The target is a bacterial DUF2442 domain-containing protein.

Target sequence: MQTTKPLTATGIRTSPAGLTIELENRAISIAWDSCSPRLIGATPEQRCEAALSPGGYGIHWPLLDEDLSIAWLAKQAAIN

Starting minibinder: MSLMELLRRVSKIFDDEMRGKKPSELKAAFKIAEAEALKLIDEYARENGLSDDAGEDLKQAIFHANDMRVHRKFFEDN

Modelled complex:
């Protein structure tokens, strides 16, 4: 029983406060403390260097070698 | 079809569609491959009797892993 497309992001933004993920019909904001331990301990430069994957399924931080799933991040935002 | 074969076929769909494309064509090629891969994963889920939740989890996992692989292979020149 197939009903939904996978959750994907159309864009991302970073700020000193956290990560903003733009979805099809909404945006979510997540504090760095809720993203991952590597991002908690990161410098502003390390946090700022983030790339959305081509399909919008994940985010990669090359300076930290960290990958986070958009679906997982959305769940974290909803919990908080 | 086994899960390992599904993963292999999804990877092949993207590689076949995107191989040899100009940089300006990669996003369009990706979208074509994505649509075909989605059909294949949906078919697998139905044939194996996966619940809606399990099917969605499978799609998210496959596309996330594939996205990181494709990024490194075809888009990593930033």
């Amino acid at each position: 029983m197939q009903t939904t497309k996978p959750l994907t992001a159309t864009g991302i933004r970073t700020s000193p406060a956290g990560l903003t993920i733009e979805l099809e019909n909404r945006a979510i904001s997540i504090a760095w403390d809720s993203c991952s331990p590597r991002l908690i301990g990161a410098t502003p430069e390390q946090r700022c260097e983030a790339a959305l994957s081509p399909g919008g399924y994940g985010i990669h931080w090359p300076l930290l070698d960290e990958d986070l799933s958009i679906a997982w991040l959305a769940k974290q935002a909803a919990i908080n | 079809m086994s899960l390992m074969e599904l993963l292999r076929r999804v990877s092949k769909i993207f590689d076949d569609e995107m191989r040899g494309k100009k940089p300006s064509e990669l996003k369009a090629a990706f979208k074509i491959a994505e649509a075909e891969a989605l059909k294949l994963i949906d078919e697998y889920a139905r044939e194996n009797g996966l619940s809606d939740d399990a099917g969605e989890d499978l799609k998210q996992a496959i596309f996330h892993a594939n996205d990181m692989r494709v990024h490194r292979k075809f888009f990593e020149d930033n």

All structures and substitution effects described here are computed predictions, not measurements.

## Design 1

The predicted effect of Q60→L + D67→Y + M68→N on binding is strongly unfavorable, so the starting binder remains the incumbent, the best design so far. All three positions lie on binder helix 3. In the incumbent, binder D67 hydrogen-bonds to target S53 and the backbone of G55, G56 and Y57. Binder Q60 rests against target P6 and A71, and binder M68 against target G58 and D67. The variant has no reliable pose, plausibly because tyrosine cannot replace a small carboxylate held by a loop.

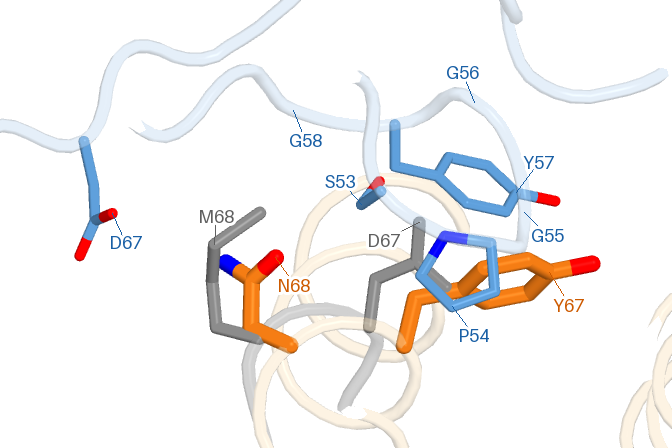
D67→Y + M68→N laid onto the incumbent's pose near target S53 to G58 and D67, with old side chains gray, new ones orange and target residues blue. Each close-up shows one of several predicted models, with close polar atoms joined by dashes; the description keeps to bonds found in a majority of the models.

## Design 2

F30→N + D67→H + M68→Y, compared with the incumbent, produces much looser predicted binding. Binder F30, on helix 2, normally covers target P54 and G55, so the same target loop loses both an aromatic partner and the aspartate. The variant cannot be placed with confidence, leaving its new contacts unknown.

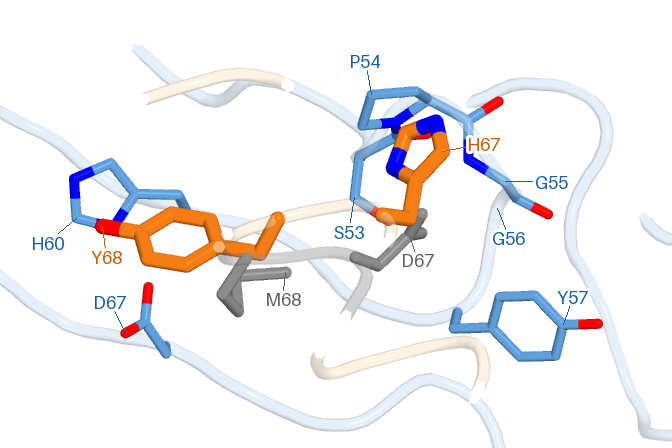
D67→H + M68→Y laid onto the incumbent's pose near target S53 to Y57, H60 and D67.

## Design 3

Scoring E34→W + D67→Y + H71→L suggests much poorer predicted binding to the target. In the incumbent, binder E34 hydrogen-bonds to target Y57, and binder H71 leans on target P54. Three polar side chains around that loop become more hydrophobic, and no dependable pose emerges. Lost hydrogen bonds are a likely cause.

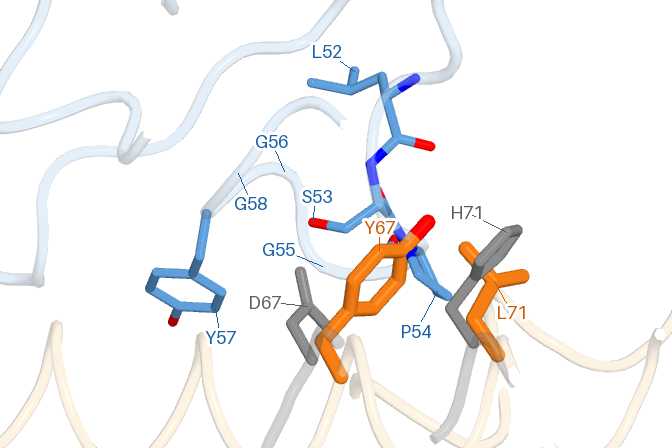
D67→Y + H71→L laid onto the incumbent's pose near target L52 to G58.

## Design 4

For Q60→Y + D67→W + M68→H, the expected effect on binding is strongly unfavorable. Three contact residues on binder helix 3 become rings, and the docking is again uncertain. Tryptophan is probably too bulky for the aspartate's place, and its side chain cannot accept hydrogen bonds as a carboxylate does.

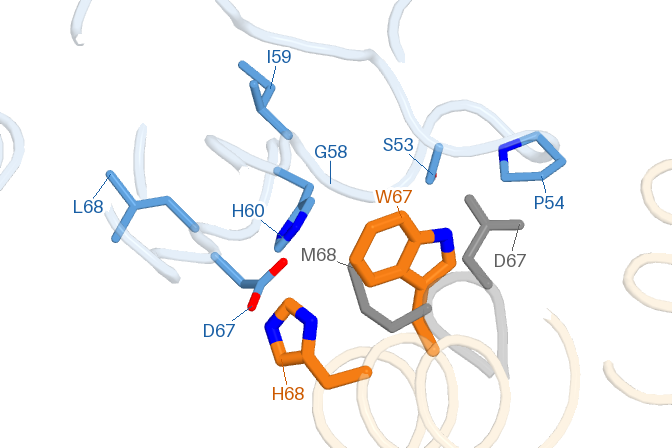
D67→W + M68→H with target S53, P54, G58 to H60, D67 and L68.

## Design 5

Against the incumbent, R46→Q + K59→L + D67→N gives looser predicted binding. Binder R46 only grazes target M1, but binder K59 makes a hydrogen bond to the backbone of target T4 that a leucine side chain cannot. Asparagine keeps the aspartate's size without its charge, yet the pose is still unreliable. Charge may therefore matter at binder position 67, although the lost lysine could contribute.

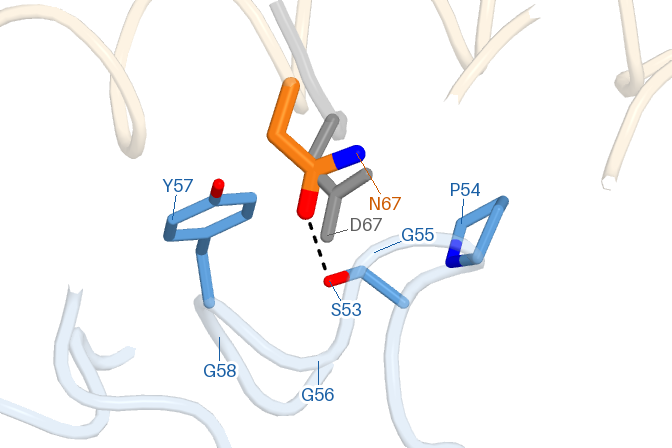
D67→N with target S53 to G58.

## Design 6

Scoring D42→E + F63→I suggests essentially unchanged predicted binding, and the incumbent stays. Binder position 42 goes from brushing target Q2 to no consistent contact. Binder I63 keeps the phenylalanine's contact with target Y57 but not with P6. The pose shifts, bringing binder M18 and L26 onto target P54 while breaking the bond from binder K59 to target T4. Such gains and losses may cancel.

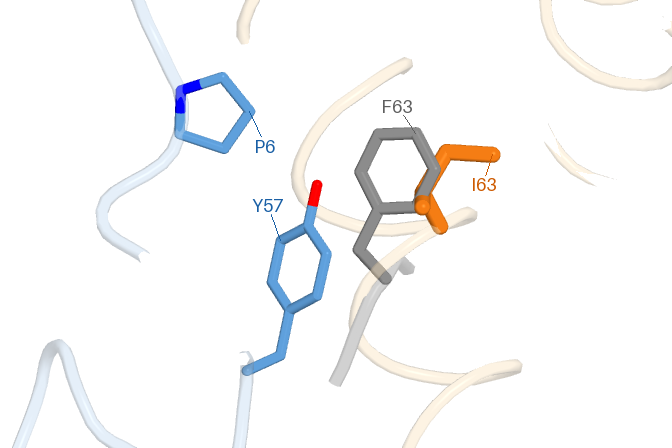
F63→I with target P6 and Y57.

## Design 7

The computed effect of D67→Y + F75→W on binding is strongly unfavorable. Binder F75, late in helix 3, lies against target P54 in the incumbent, whereas the variant has no trustworthy pose. Every design that replaces binder D67 has lost its defined pose, which points to the aspartate as an anchor, though none changes it alone.

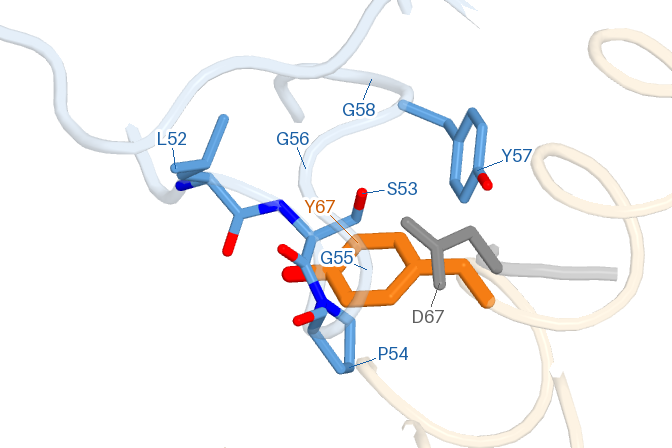
D67→Y laid onto the incumbent's pose near target L52 to G58.

## Design 8

E56→M + F63→L, compared with the incumbent, produces tighter predicted binding, and both substitutions carry forward. On binder helix 3, E56 hardly reaches target T4, while M56 lies along target T4, K5 and P6. A flexible, nonpolar side chain plausibly suits the proline ring and neighboring carbon atoms better than a charged one. Binder L63 keeps the contacts with target P6 and Y57. The contacts point to methionine, but the two effects are not separated.

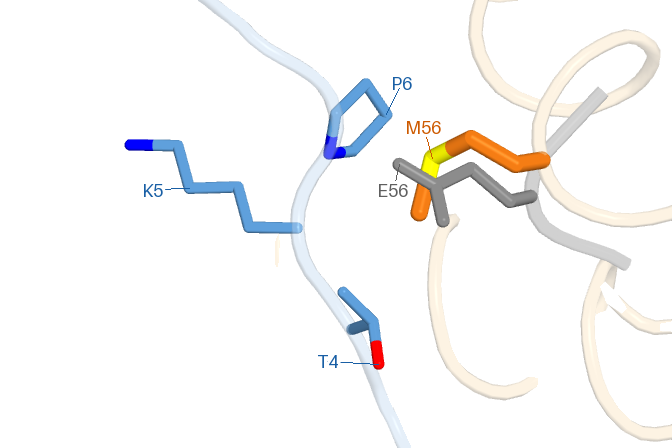
E56→M with target T4, K5 and P6.

## Design 9

Scoring H64→F + E76→I suggests much better predicted binding, making this design the incumbent. Binder H64 contacts target Y57 and S69, and F64 extends that coverage to the target's strand residues G58, D67 and L68. The larger, nonpolar ring probably fits this surface more fully.

Binder I76 just brushes target H60, where the glutamate has no lasting contact. Elsewhere, binder R72 gains a salt bridge to target D65, binder M68 reaches target H60, and binder F30 meets target Y57, so the benefit may be spread across the interface.

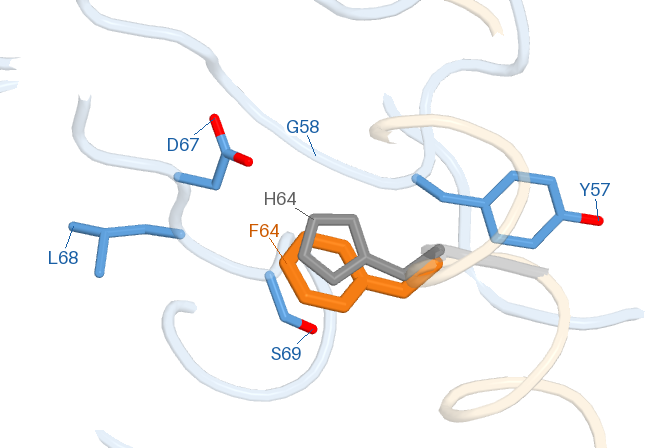
H64→F with target Y57, G58 and D67 to S69.

## Design 10

The predicted effect of E34→K + R72→K on binding is strongly unfavorable. Binder R72 hydrogen-bonds to target H60 and forms salt bridges with target D65 and D67. Lysine still touches that histidine but bridges only to target D67, probably because it lacks arginine's broad, branched head. Binder K34 retains the hydrogen bond to target Y57, though its reversed charge may also cost something. Some contacts with target T4 and P6 are lost too.

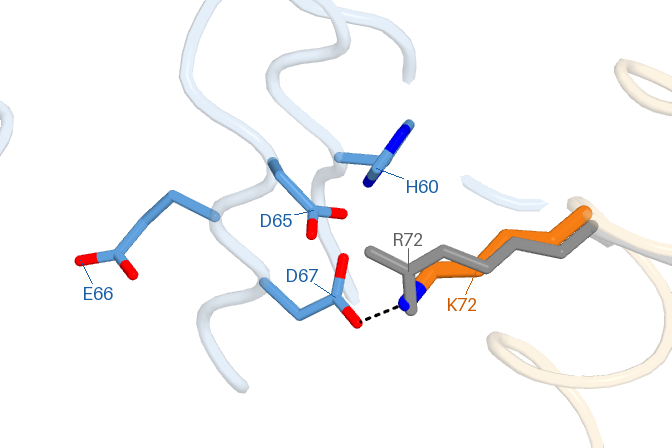
R72→K with target H60 and D65 to D67.

## Design 11

Relative to the incumbent, E34→W + F75→Y + I76→K produces much looser modelled binding. Binder W34 loses the glutamate's hydrogen bond and packing with target Y57. Binder position 75 moves from target P54 to P62, and binder K76 finds no stable partner. With binder L38 and K59 also leaving target P6, the damage appears to reach beyond the substituted sites.

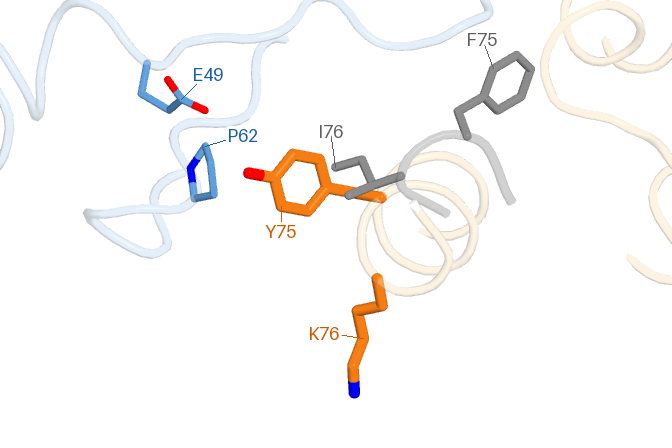
F75→Y + I76→K near target E49 and P62, with the old binder laid onto the new pose.

## Design 12

Scoring L26→V + D57→E + H71→M suggests better predicted binding, and all three substitutions enter the incumbent. Binder H71 touches only target P54, whereas M71 spreads across target A51 to P54 and H60, perhaps because a flexible chain follows the loop more closely than a ring. On helix 2, binder V26 gains a contact with target P54, as does its neighbor K27, while binder F75 loses one. Binder E57 preserves the aspartate's salt bridge to target K75. No substitution can take the credit alone.

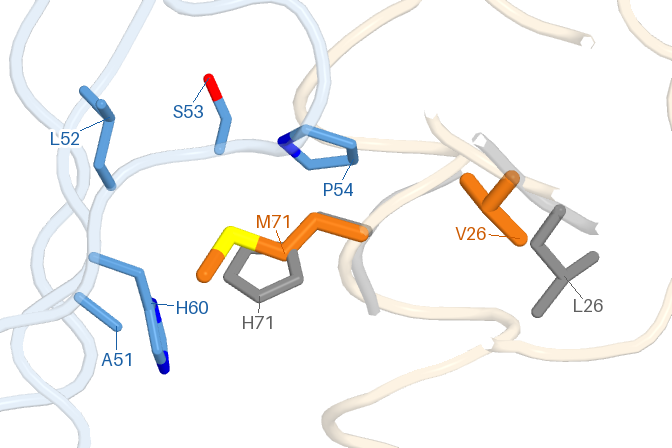
H71→M + L26→V with target A51 to P54 and H60.

## Design 13

For F30→S + R72→L, the expected effect on binding is unfavorable. Binder F30 covers target G55 and Y57, but the small serine only skims target P54 and G55. Binder L72 has no charge to pair with target D65 and D67 and scarcely reaches target H60. Either loss could explain the decline.

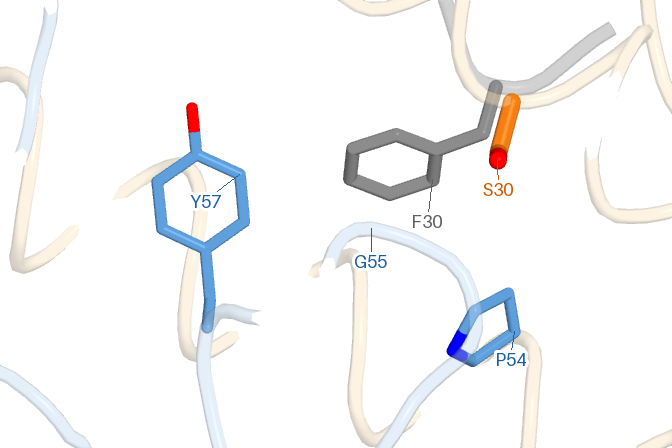
F30→S with target P54, G55 and Y57.

## Design 14

F30→N + M56→E, set against the incumbent, produces much looser predicted binding. Binder N30 makes only glancing contact with target P54 and G55, and binder K27 leaves that proline. Restoring glutamate at binder position 56 reduces the packing along target T4 to P6 to a light touch. Both sites seem to prefer substantial nonpolar side chains.

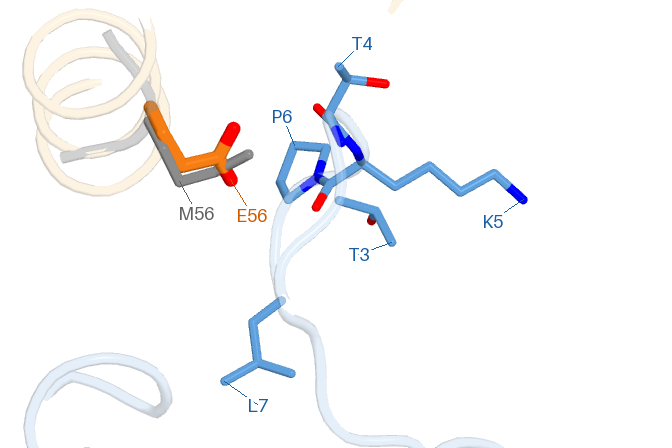
M56→E with target T3 to L7.

## Design 15

Scoring F64→T + I76→N suggests poorer predicted binding. Binder T64 keeps contact with target Y57 and S69 but not G58, D67 or L68, shrinking back to the earlier histidine's footprint. Binder I76 sits against target H60 in the incumbent, and asparagine barely reaches it. Reduced coverage of the target's strands is the likely cost.

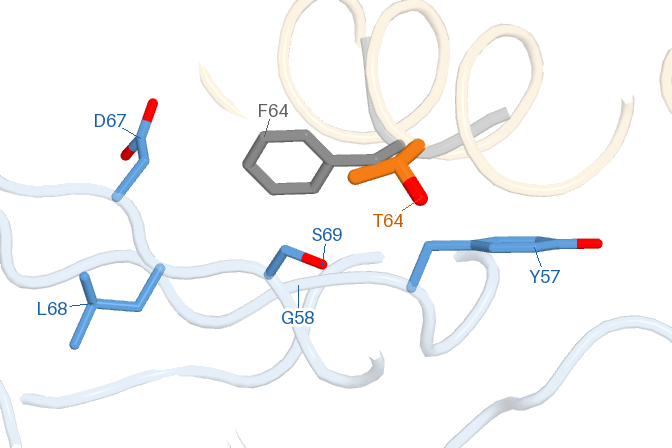
F64→T with target Y57, G58 and D67 to S69.

## Design 16

The computed effect of F30→W + E34→L on binding is unfavorable. Binder W30 covers target G55 and Y57 as phenylalanine does, but binder L34 cannot hydrogen-bond to that tyrosine and hardly touches it. Binder L38 also leaves target P6, and binder K59 loses its bond to target T4. The missing glutamate is a plausible cause, although tryptophan's bulk may contribute.

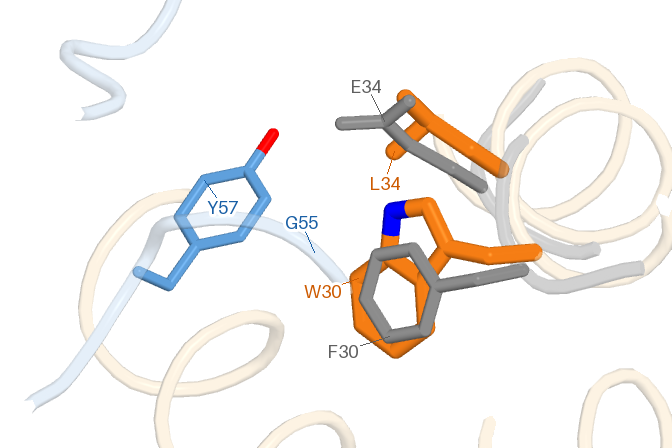
F30→W + E34→L with target G55 and Y57.

## Design 17

Compared with the incumbent, L38→K + F64→I gives looser predicted binding. Binder K38 still lies against target P6, as the leucine does, while binder I64 retains only target Y57 and S69. Isoleucine thus gives up the same contacts as threonine, suggesting that this site needs phenylalanine's reach as well as its hydrophobicity.

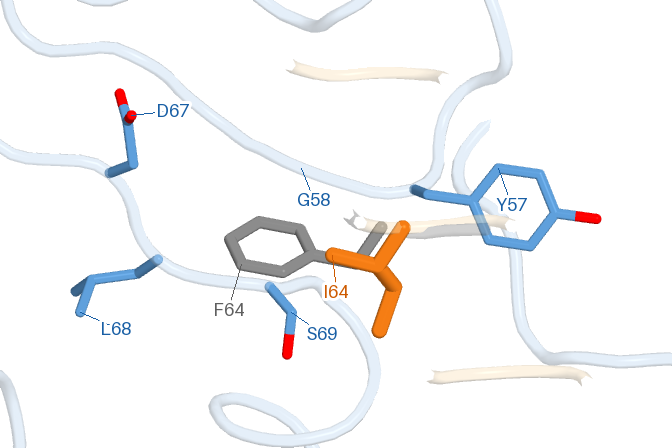
F64→I with target Y57, G58 and D67 to S69.

## Design 18

Scoring F64→T + I76→Q suggests poorer predicted binding. Binder T64 again misses target G58, D67 and L68, and binder Q76 trades packing against target H60 for faint contact with H60 and D65. A new hydrogen bond from binder Q60 to the backbone of target L7 apparently does not compensate.

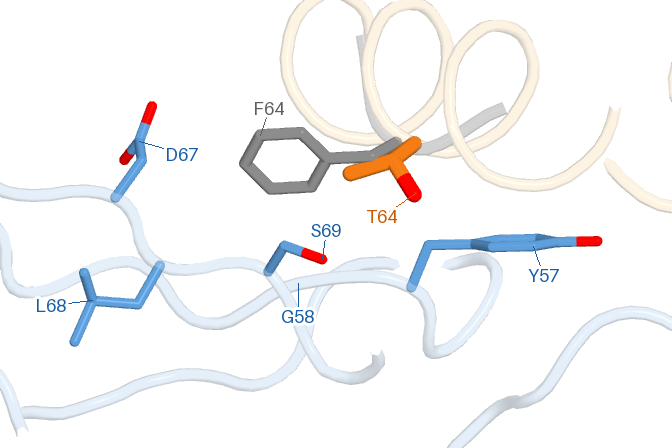
F64→T with target Y57, G58 and D67 to S69.

## What the target wants from a binder

Design 12 ranks best overall, with predicted binding far better than that of the start. It carries L26→V + E56→M + D57→E + F63→L + H64→F + H71→M + E76→I, and its interface is modelled with confidence.

Final sequence: MSLMELLRRVSKIFDDEMRGKKPSEVKAAFKIAEAEALKLIDEYARENGLSDDAGMELKQAILFANDMRVMRKFFIDN

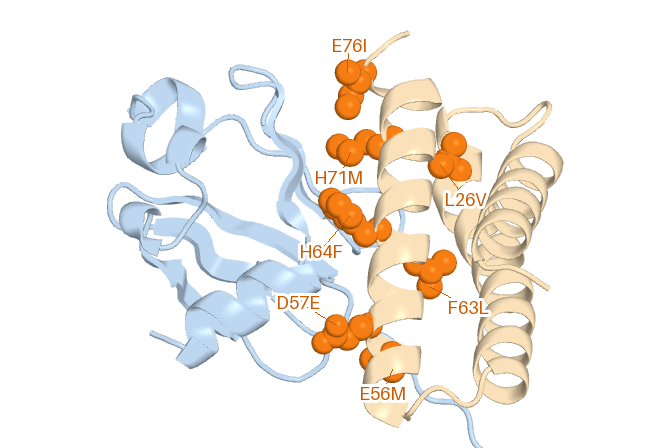
The final complex, with the target pale blue, the binder pale orange and side chains that differ from the start as orange spheres.

At the target's S53 to Y57 loop, the predictions favor a small carboxylate, binder D67, for hydrogen bonding. They surround it with the binder's nonpolar V26, F30 and M71, and keep binder E34 bonded to target Y57. On the target's strands, they favor a nonpolar aromatic ring at binder position 64, supported by binder M68 and I76, and an arginine at 72 to span target D65 and D67. Along target T4 to P6, they favor a long nonpolar side chain such as binder M56, with binder L38, K59 and Q60 adding contacts.

The predictions argue against replacing binder D67, even with asparagine, against small or polar residues at binder positions 30 and 64, against glutamate at 56, and against giving up E34 or R72. Because every design changes several residues, these preferences are inferences from recurring patterns.